# Editing a nanobody against bovine Mth938 domain-containing protein

The target was the Mth938 domain-containing protein of Bos taurus, or possibly one domain of it: MSSPEIASLSWGQMKVQGSTKIYKDCKVWPGGSRDWDWRETGTEHSPGVQPADVEEVVEKGVQILVIGRGMSEALKVPPSTVEYLKKKGIDVRVLQTEQAVKEYNALATQGIRVGGVFHSTC

The starting binder was a nanobody of 118 residues: QWQLVESGGGLVQAGGSLRLSCTASGFADEEYDIGWYRQTAGNEREWVAFINYNKFAAYADSVKGRFTISRDNAKNTVYLQMNSLKPEDTAVYYCAASVDDDFDEFHWGQGTPVTVSS

Computed backbone of the complex, before any changes:
């Protein structure tokens, strides 16, 4: 399955190709996407993205995982999450969400199995 | 109870400028982010600009270089300076607020109409 492109990004709204949903926070992987619901894991802006937030995407089998940490970069990504991904052999890219979407789409267009978790507000 | 009130809309000729304001109340001591959307009849709201509490700003490609968003936290007011206006900028402009606990709700103002004549 190929990685779907992110069709649009606005403050608080994301659209992913192949999905009719409009996401505020989303998870994306080769062949799919869904809401990234922070209540499932108890995530907050600080201490930030937990290994549990990315585990589903990792389990889909990705070479690169892109983390969009918000339009103003308020969402932290602690070292424990980065190390979790490194131990799984996954190249992680932590970026401001506009840049994260551009990087993700470039990789998806190249046919790389790229996944991501994206925060579209602060 | 919180409230967002937009002002500063009106009629302006192409190439002109307008300054919109969005005044927020009822957020107590909450840090909040403010953005602007705009809407024409029969279309979805289109994002315009966003500013967080610490004054980081981002813009839609269609307005970059022409619009500037700023904020005065002491007055709980966010400004959208709109320069080099085009007829395509004609819309109702809405401000929206998000607070940090972020459980899916934007809080919307009532809107202020802007008309740019050619």
């Amino acid at each position: 399955m190929s990685s779907p492109e992110i069709a649009s990004l606005s403050w608080g709204q994301m659209k992913v190709q192949g999905s009719t949903k409009i996401y505020k926070d989303c998870k994306v992987w080769p062949g799919g996407s869904r809401d990234w619901d922070w209540r499932e894991t108890g995530t907050e802006h600080s201490p930030g993205v937990q290994p549990a937030d990315v585990e589903e995407v990792v389990e889909k089998g990705v070479q690169i995982l892109v983390i969009g940490r918000g339009m103003s970069e308020a969402l932290k990504v602690p070292p424990s999450t980065v190390e979790y991904l490194k131990k799984k052999g996954i190249d992680v890219r932590v970026l401001q969400t506009e840049q994260a979407v551009k990087e993700y789409n470039a990789l998806a267009t190249q046919g790389i199995r790229v996944g991501g978790v994206f925060h579209s507000t602060c | 109870q919180w409230q967002l009130v937009e002002s500063g809309g009106g009629l302006v000729q192409a190439g002109g400028s307008l300054r919109l304001s969005c005044t927020a109340s009822g957020f107590a001591d909450e840090e909040y982010d403010i953005g602007w959307y705009r809407q024409t009849a029969g279309n979805e709201r289109e994002w315009v600009a966003f500013i967080n509490y610490n004054k980081f700003a981002a813009y839609a490609d269609s307005v970059k270089g022409r619009f500037t968003i700023s904020r005065d936290n002491a007055k709980n007011t966010v400004y959208l300076q709109m320069n080099s206006l085009k007829p395509e900028d004609t819309a109702v402009y809405y401000c929206a607020a998000s607070v940090d606990d972020d459980f899916d709700e934007f809080h919307w103002g009532q809107g202020t109409p802007v008309t740019v004549s050619s």

The site on the target comprised strand residues S10, Q13, K15 and D35, helical residues W38 and R39, and loop residues W11, G12, K24, D37, M71, S72, T121 and C122. Numbering runs sequentially along each chain and follows no antibody scheme; CDR1, CDR2 and CDR3 are the binder's variable loops. Every structure and binding effect described here was computed rather than measured. Each variant was made from the best design so far, called the running best, and compared with it.

1. The edits S98V and F106I were made together in CDR3. The starting design had no reliable placement on the target, so the old contacts were unknown. With these edits, predicted binding came out weaker than for the running best. The variant could not be placed reliably either, and neither edit could be singled out as the cause.

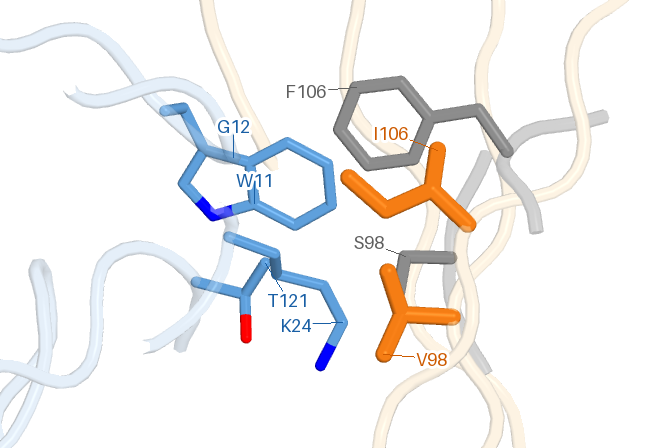
S98V and F106I near target W11, G12, K24 and T121, with old side chains in gray, new ones in orange and target residues in blue. The close-ups each come from a single predicted structure, whose polar contacts are dashed; the description keeps to bonds found in a majority of the models.

2. F50V in CDR2 and F106A in CDR3 replaced two aromatic rings, whose partners were unknown, with smaller side chains. The variant's predicted affinity sank below that of the running best. Its position remained uncertain, so lost aromatic packing was only a possible explanation.

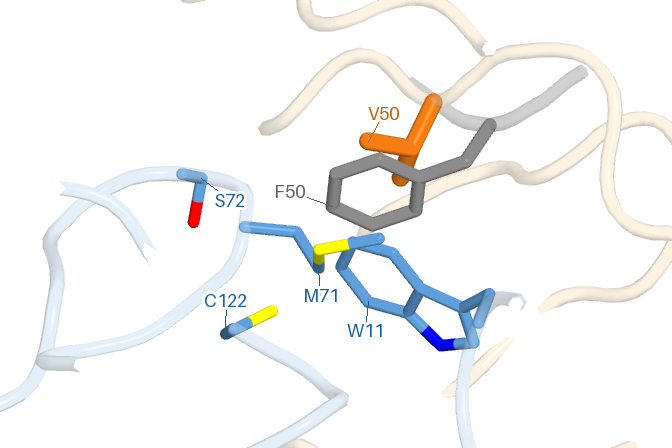
F50V with target W11, M71, S72 and C122.

3. D102A removed a negative charge from CDR3, again at a position with no established contacts. With the running best as the baseline, the edit lowered computed affinity. No dependable binding geometry emerged to explain the loss, and the starting design was retained.

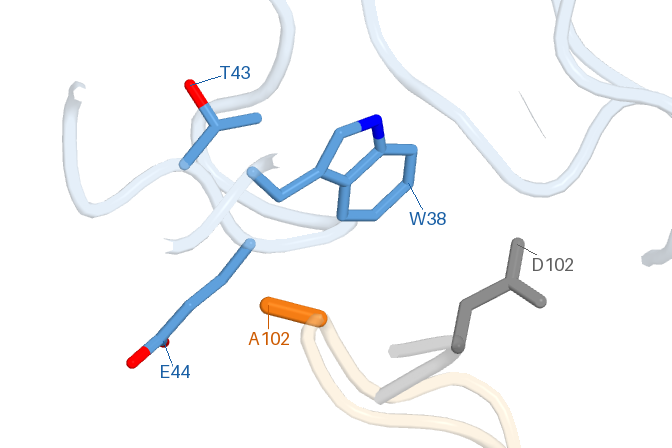
D102A near target W38, T43 and E44, with the old binder laid onto the new pose.

4. F103P exchanged a CDR3 phenylalanine, its contacts likewise undefined, for proline. The edit was predicted to strengthen binding, and the variant became the running best. The binder now had a credible position, in which P103 rested against target D35 and D37. Proline restricts backbone rotation, so it may have held CDR3 in a shape suited to this surface.

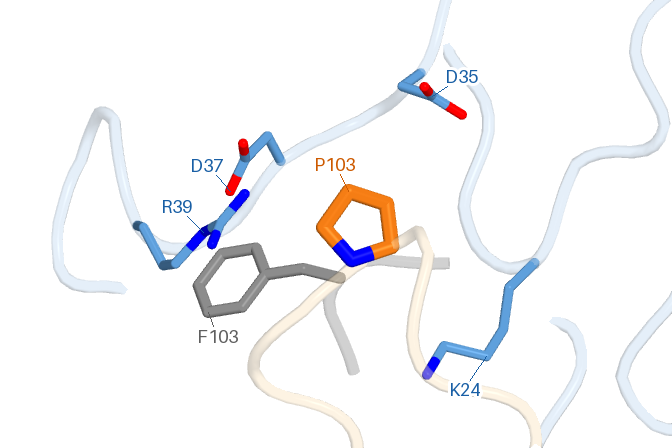
F103P near target K24, D35, D37 and R39, with the old binder superimposed on the new pose.

5. P103R put a long, positive side chain in place of the proline that lay against target D35 and D37. With this edit, modelled binding came out far weaker than for the running best, and the complex lost its defined arrangement. Although arginine might seem a natural partner for two aspartates, both it and phenylalanine fared worse than proline. Backbone shape or compactness probably mattered more here than charge.

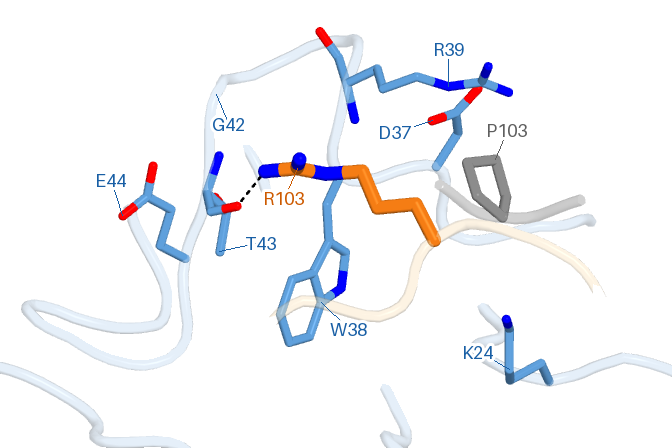
P103R among target K24, D37, W38, R39, G42, T43 and E44, with the old binder laid onto the new pose.

6. S98L enlarged a CDR3 serine that touched target W11. The variant's expected affinity stayed about level with the running best, and the edit was not kept. L98 contacted target W11 and T121, binder W47 reached target M71, and binder D100 gained a salt bridge to target K24 and a hydrogen bond to target H119. However, binder D33 lost its hydrogen bond to target C122, and binder Y37 lost a hydrogen bond to target S10 and packing against target W11. The gains and losses apparently cancelled.

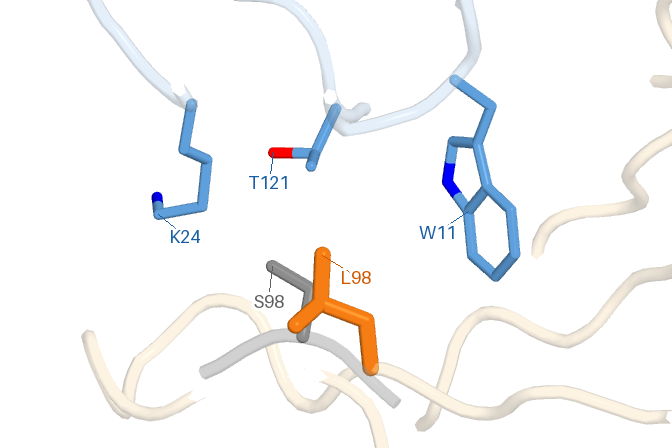
S98L with target W11, K24 and T121.

7. F106Y added a hydroxyl to the CDR3 ring that lay against target W11 and G12. Relative to the running best, the edit sharply lowered predicted affinity, and the binder could no longer be placed with confidence. The hydroxyl may have lacked either room or a hydrogen-bonding partner in that packed environment.

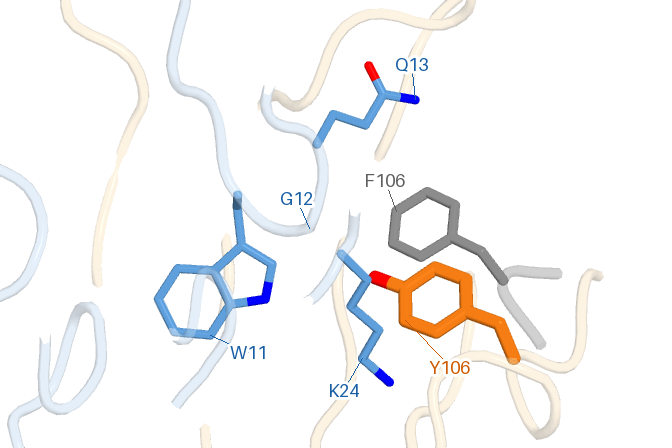
F106Y with target W11, G12, Q13 and K24.

8. D33E in CDR1 was combined with D100L in CDR3. D33 had touched target W11 and C122 and hydrogen-bonded to the C122 backbone. D100 had hydrogen-bonded to target H45 and T121 and packed against target H45 and H119. The pair was predicted to weaken binding greatly, and it gave no trustworthy complex. A leucine side chain cannot form aspartate's hydrogen bonds, but this variant alone could not separate the two edits.

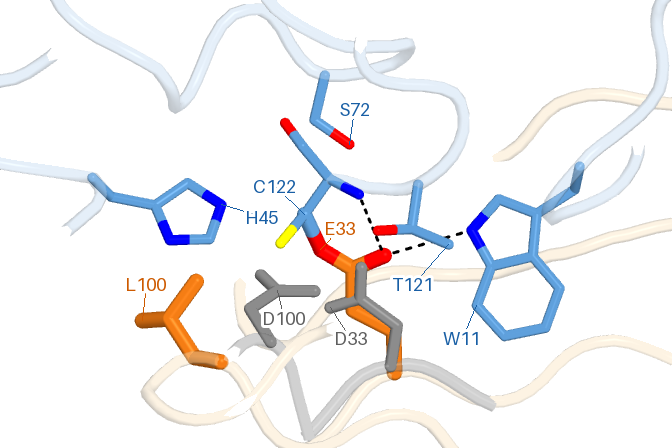
D33E and D100L near target W11, H45, S72, T121 and C122, with the old binder superimposed on the new pose.

9. D33E was next paired with D100E. Both acids kept their charge and grew by one methylene group, the first beside target W11 and C122 and the second beside target H45, H119 and T121. With these edits, computed binding came out far weaker than for the running best. The binder's placement was again uncertain, and preserving charge had evidently not been enough.

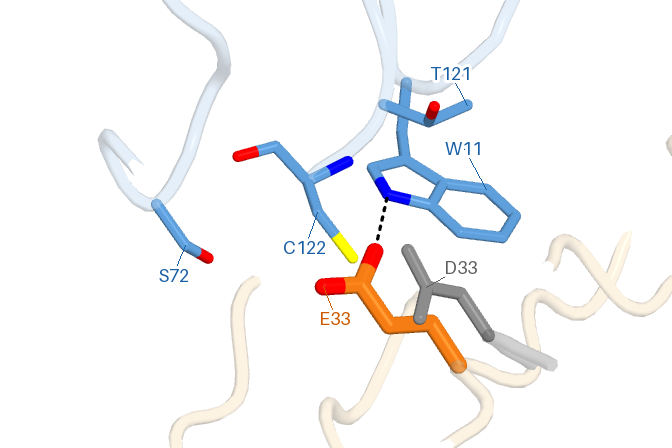
D33E with target W11, S72, T121 and C122.

10. D33E was made alone, lengthening the acid that contacted target W11 and C122. The variant's predicted affinity rose above the running best, and the edit was carried forward with F103P. E33 kept the old contacts and added a hydrogen bond to target W11, plausibly through its longer reach. This result implicated the D100 edits in the two preceding losses: at least alongside E33, position 100 seemed to need aspartate's short, acidic side chain.

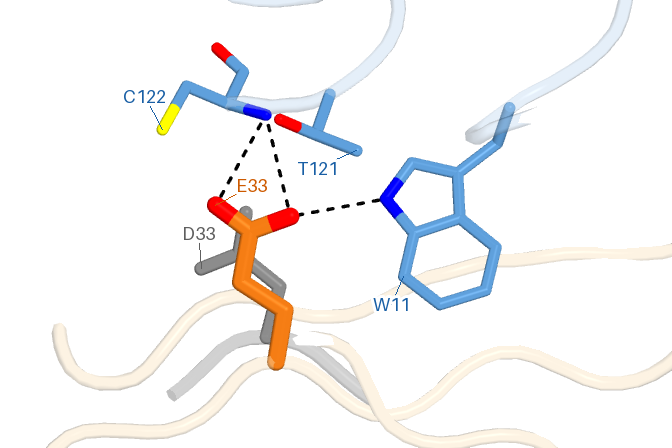
D33E with target W11, T121 and C122.

11. F56Y added a hydroxyl to a CDR2 ring that rested on target S72. With the running best as the baseline, the edit lowered modelled affinity. Y56 still touched only target S72. In CDR3, D100 gained packing against target W38 and D101 a backbone hydrogen bond to target R39, but D100 also approached target D25. Repulsion between those two acids may have outweighed the gains.

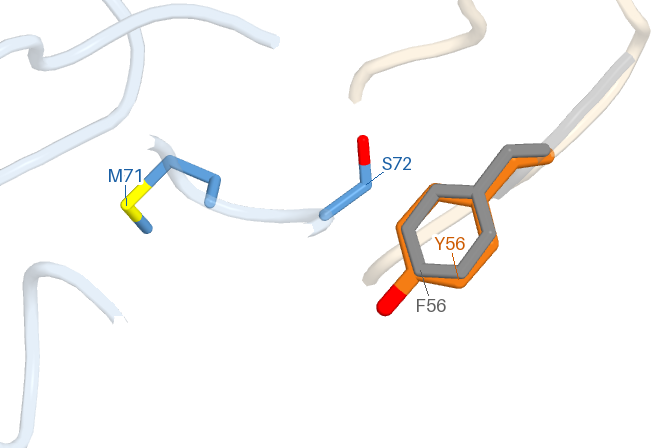
F56Y with target M71 and S72.

12. F56Y was then combined with I34M in CDR1. F56 had rested on target S72, while I34 had only grazed target W11. The pair was predicted to strengthen binding, and both edits entered the running best. Y56 now packed against target M71 and S72 and hydrogen-bonded to the M71 backbone, although packing was lost between binder S98 and target W11 and between binder D102 and target R39. M34 still scarcely reached target W11, yet it was the only difference from variant 11. It probably acted indirectly, adjusting the loops so that the tyrosine could find a partner.

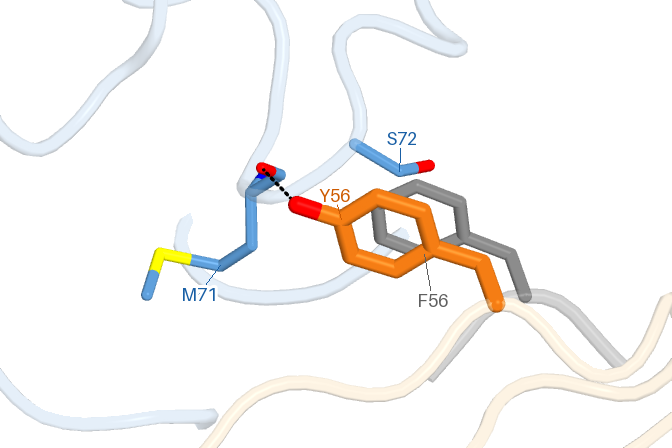
F56Y, in the variant with I34M, beside target M71 and S72.

13. A58G in CDR2 accompanied S98D in CDR3. A58 had made no lasting contact with the target, and S98 by now hydrogen-bonded to target K24. With these edits, predicted binding came out about equal to the running best, and neither was kept. G58 also made no lasting contact, while D98 formed a salt bridge with target K24 and a hydrogen bond to target T121. Binder F50 and N52 reached target C122. These gains may have been offset as binder Y37 and N52 lost hydrogen bonds to target S10 and S72, respectively, and binder D104 neared the like-charged target D35.

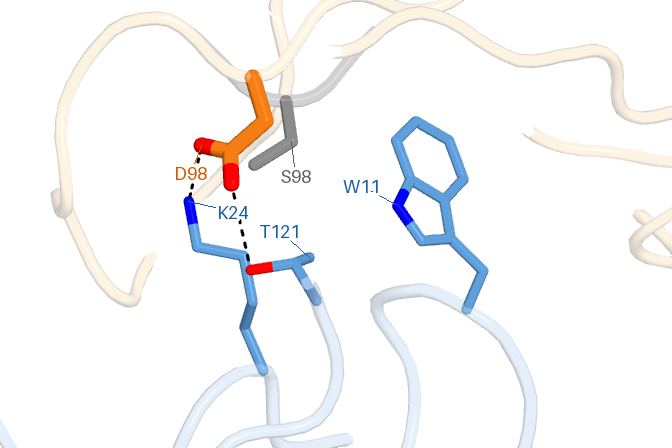
S98D, in the variant with A58G, beside target W11, K24 and T121.

14. S98D alone replaced the serine that hydrogen-bonded to target K24. The variant's expected affinity sank far below the running best. D98 again bonded to target K24 and T121, but binder Y37 lost its hydrogen bond to target S10, binder D102 its salt bridge to target R39, and binder P103 its contact with target D37. The new salt bridge seemed to come at the expense of the wider interface. By comparison, A58G had compensated in variant 13, though no contact of its own explained how.

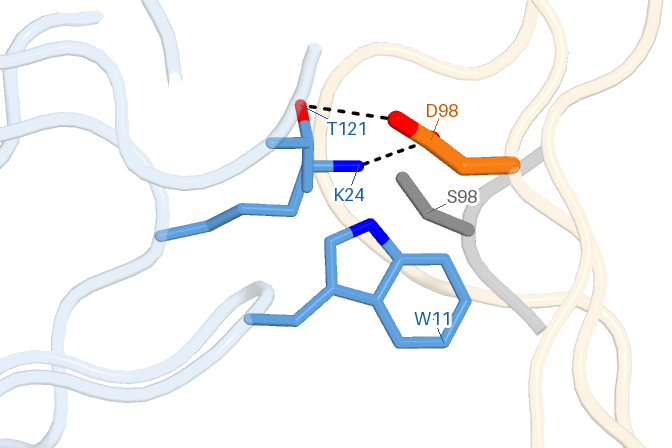
S98D with target W11, K24 and T121.

15. V99D and D104L changed two CDR3 residues that had no persistent target contacts. Together they kept computed affinity near that of the running best, and they were not adopted. D99 made a backbone hydrogen bond to target K24, L104 lay against target D35 and D37, and binder F50 and N52 reached target C122. The likely counterweight was in CDR2, where N52 lost its hydrogen bond to target S72 and Y56 its packing against target M71.

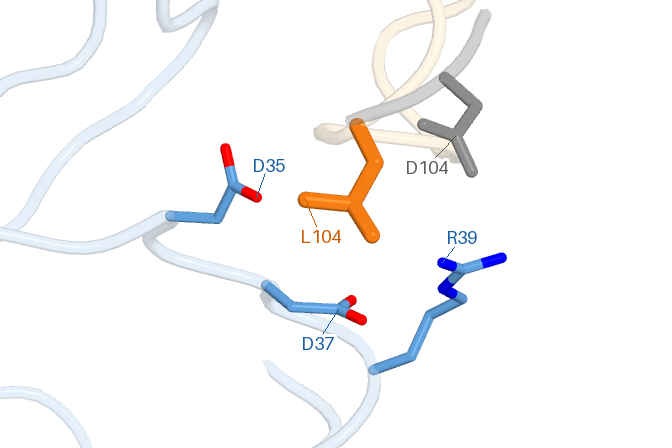
D104L with target D35, D37 and R39.

16. E105Q neutralized a CDR3 glutamate that made a backbone hydrogen bond to target K24. The edit was predicted to weaken binding severely. Q105 only brushed that lysine, and binder F106 lost contact with target G12, although binder N52 and D100 gained contacts elsewhere. Because glutamine offers the same backbone as glutamate, the negative charge had probably helped hold this stretch of the loop near the lysine.

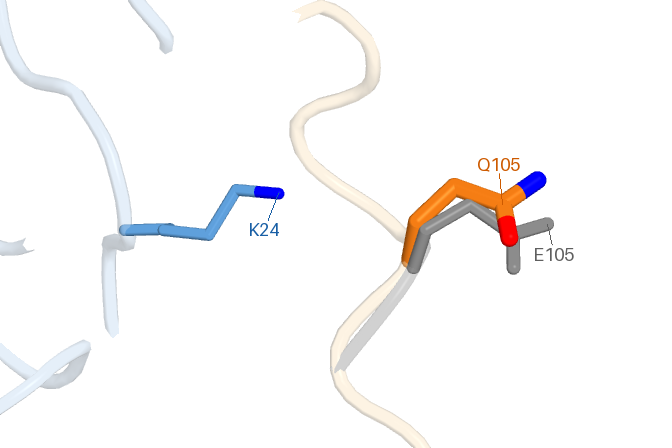
E105Q with target K24.

17. D101L made a hydrophobic residue of the CDR3 aspartate that lay against target W38. With this edit, modelled binding came out about equal to the running best, which was retained. L101 exchanged that packing for a backbone hydrogen bond to target R39. Binder D100 gained hydrogen bonds to target H45 and T121 but also approached the negative target D25, so the changes appeared to balance.

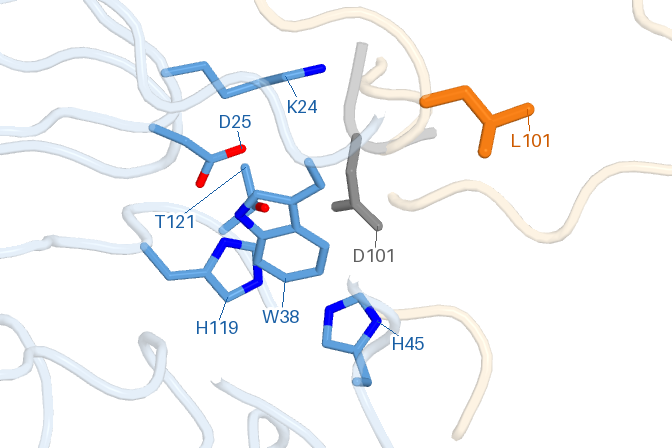
D101L with target K24, D25, W38, H45, H119 and T121.

The best design overall was variant 12, carrying D33E, I34M, F56Y and F103P: QWQLVESGGGLVQAGGSLRLSCTASGFADEEYEMGWYRQTAGNEREWVAFINYNKYAAYADSVKGRFTISRDNAKNTVYLQMNSLKPEDTAVYYCAASVDDDPDEFHWGQGTPVTVSS

It was predicted to bind far more strongly than the starting design, although its interface was modelled with only moderate confidence.

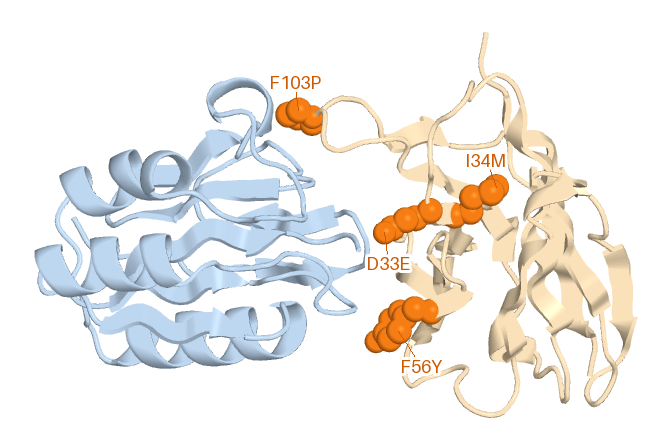
The whole final complex, with the target in pale blue, the binder in pale orange and side chains that differ from the start as orange spheres.

The predictions favored a binder that surrounded target W11, using E33, Y37, W47, F50, A96 and F106. Glutamate suited position 33, where it hydrogen-bonded to both target W11 and the backbone of target C122. Phenylalanine suited position 106, as every variant that replaced it fared worse, though only tyrosine was tried alone. The framework also contributed, with binder Y37 hydrogen-bonding to target S10 and binder E44 pairing with target K15. At target M71 and S72, binder N52 and Y56 supplied hydrogen bonds, but the tyrosine was favored only together with M34.

In CDR3, the predictions favored a compact, rigid proline at 103 against target D35 and D37, aspartate at 102 opposite target R39, and glutamate at 105 near target K24. Aspartate at 100 also appeared important, although it had no steady contact in the final model, and nothing tried at 98 improved on serine. The changes to avoid were arginine at 103, a hydroxyl on F106, neutralizing E105, replacing D100 and introducing D98 alone. More generally, the predictions gave little reward for a new contact when established ones were lost in making it.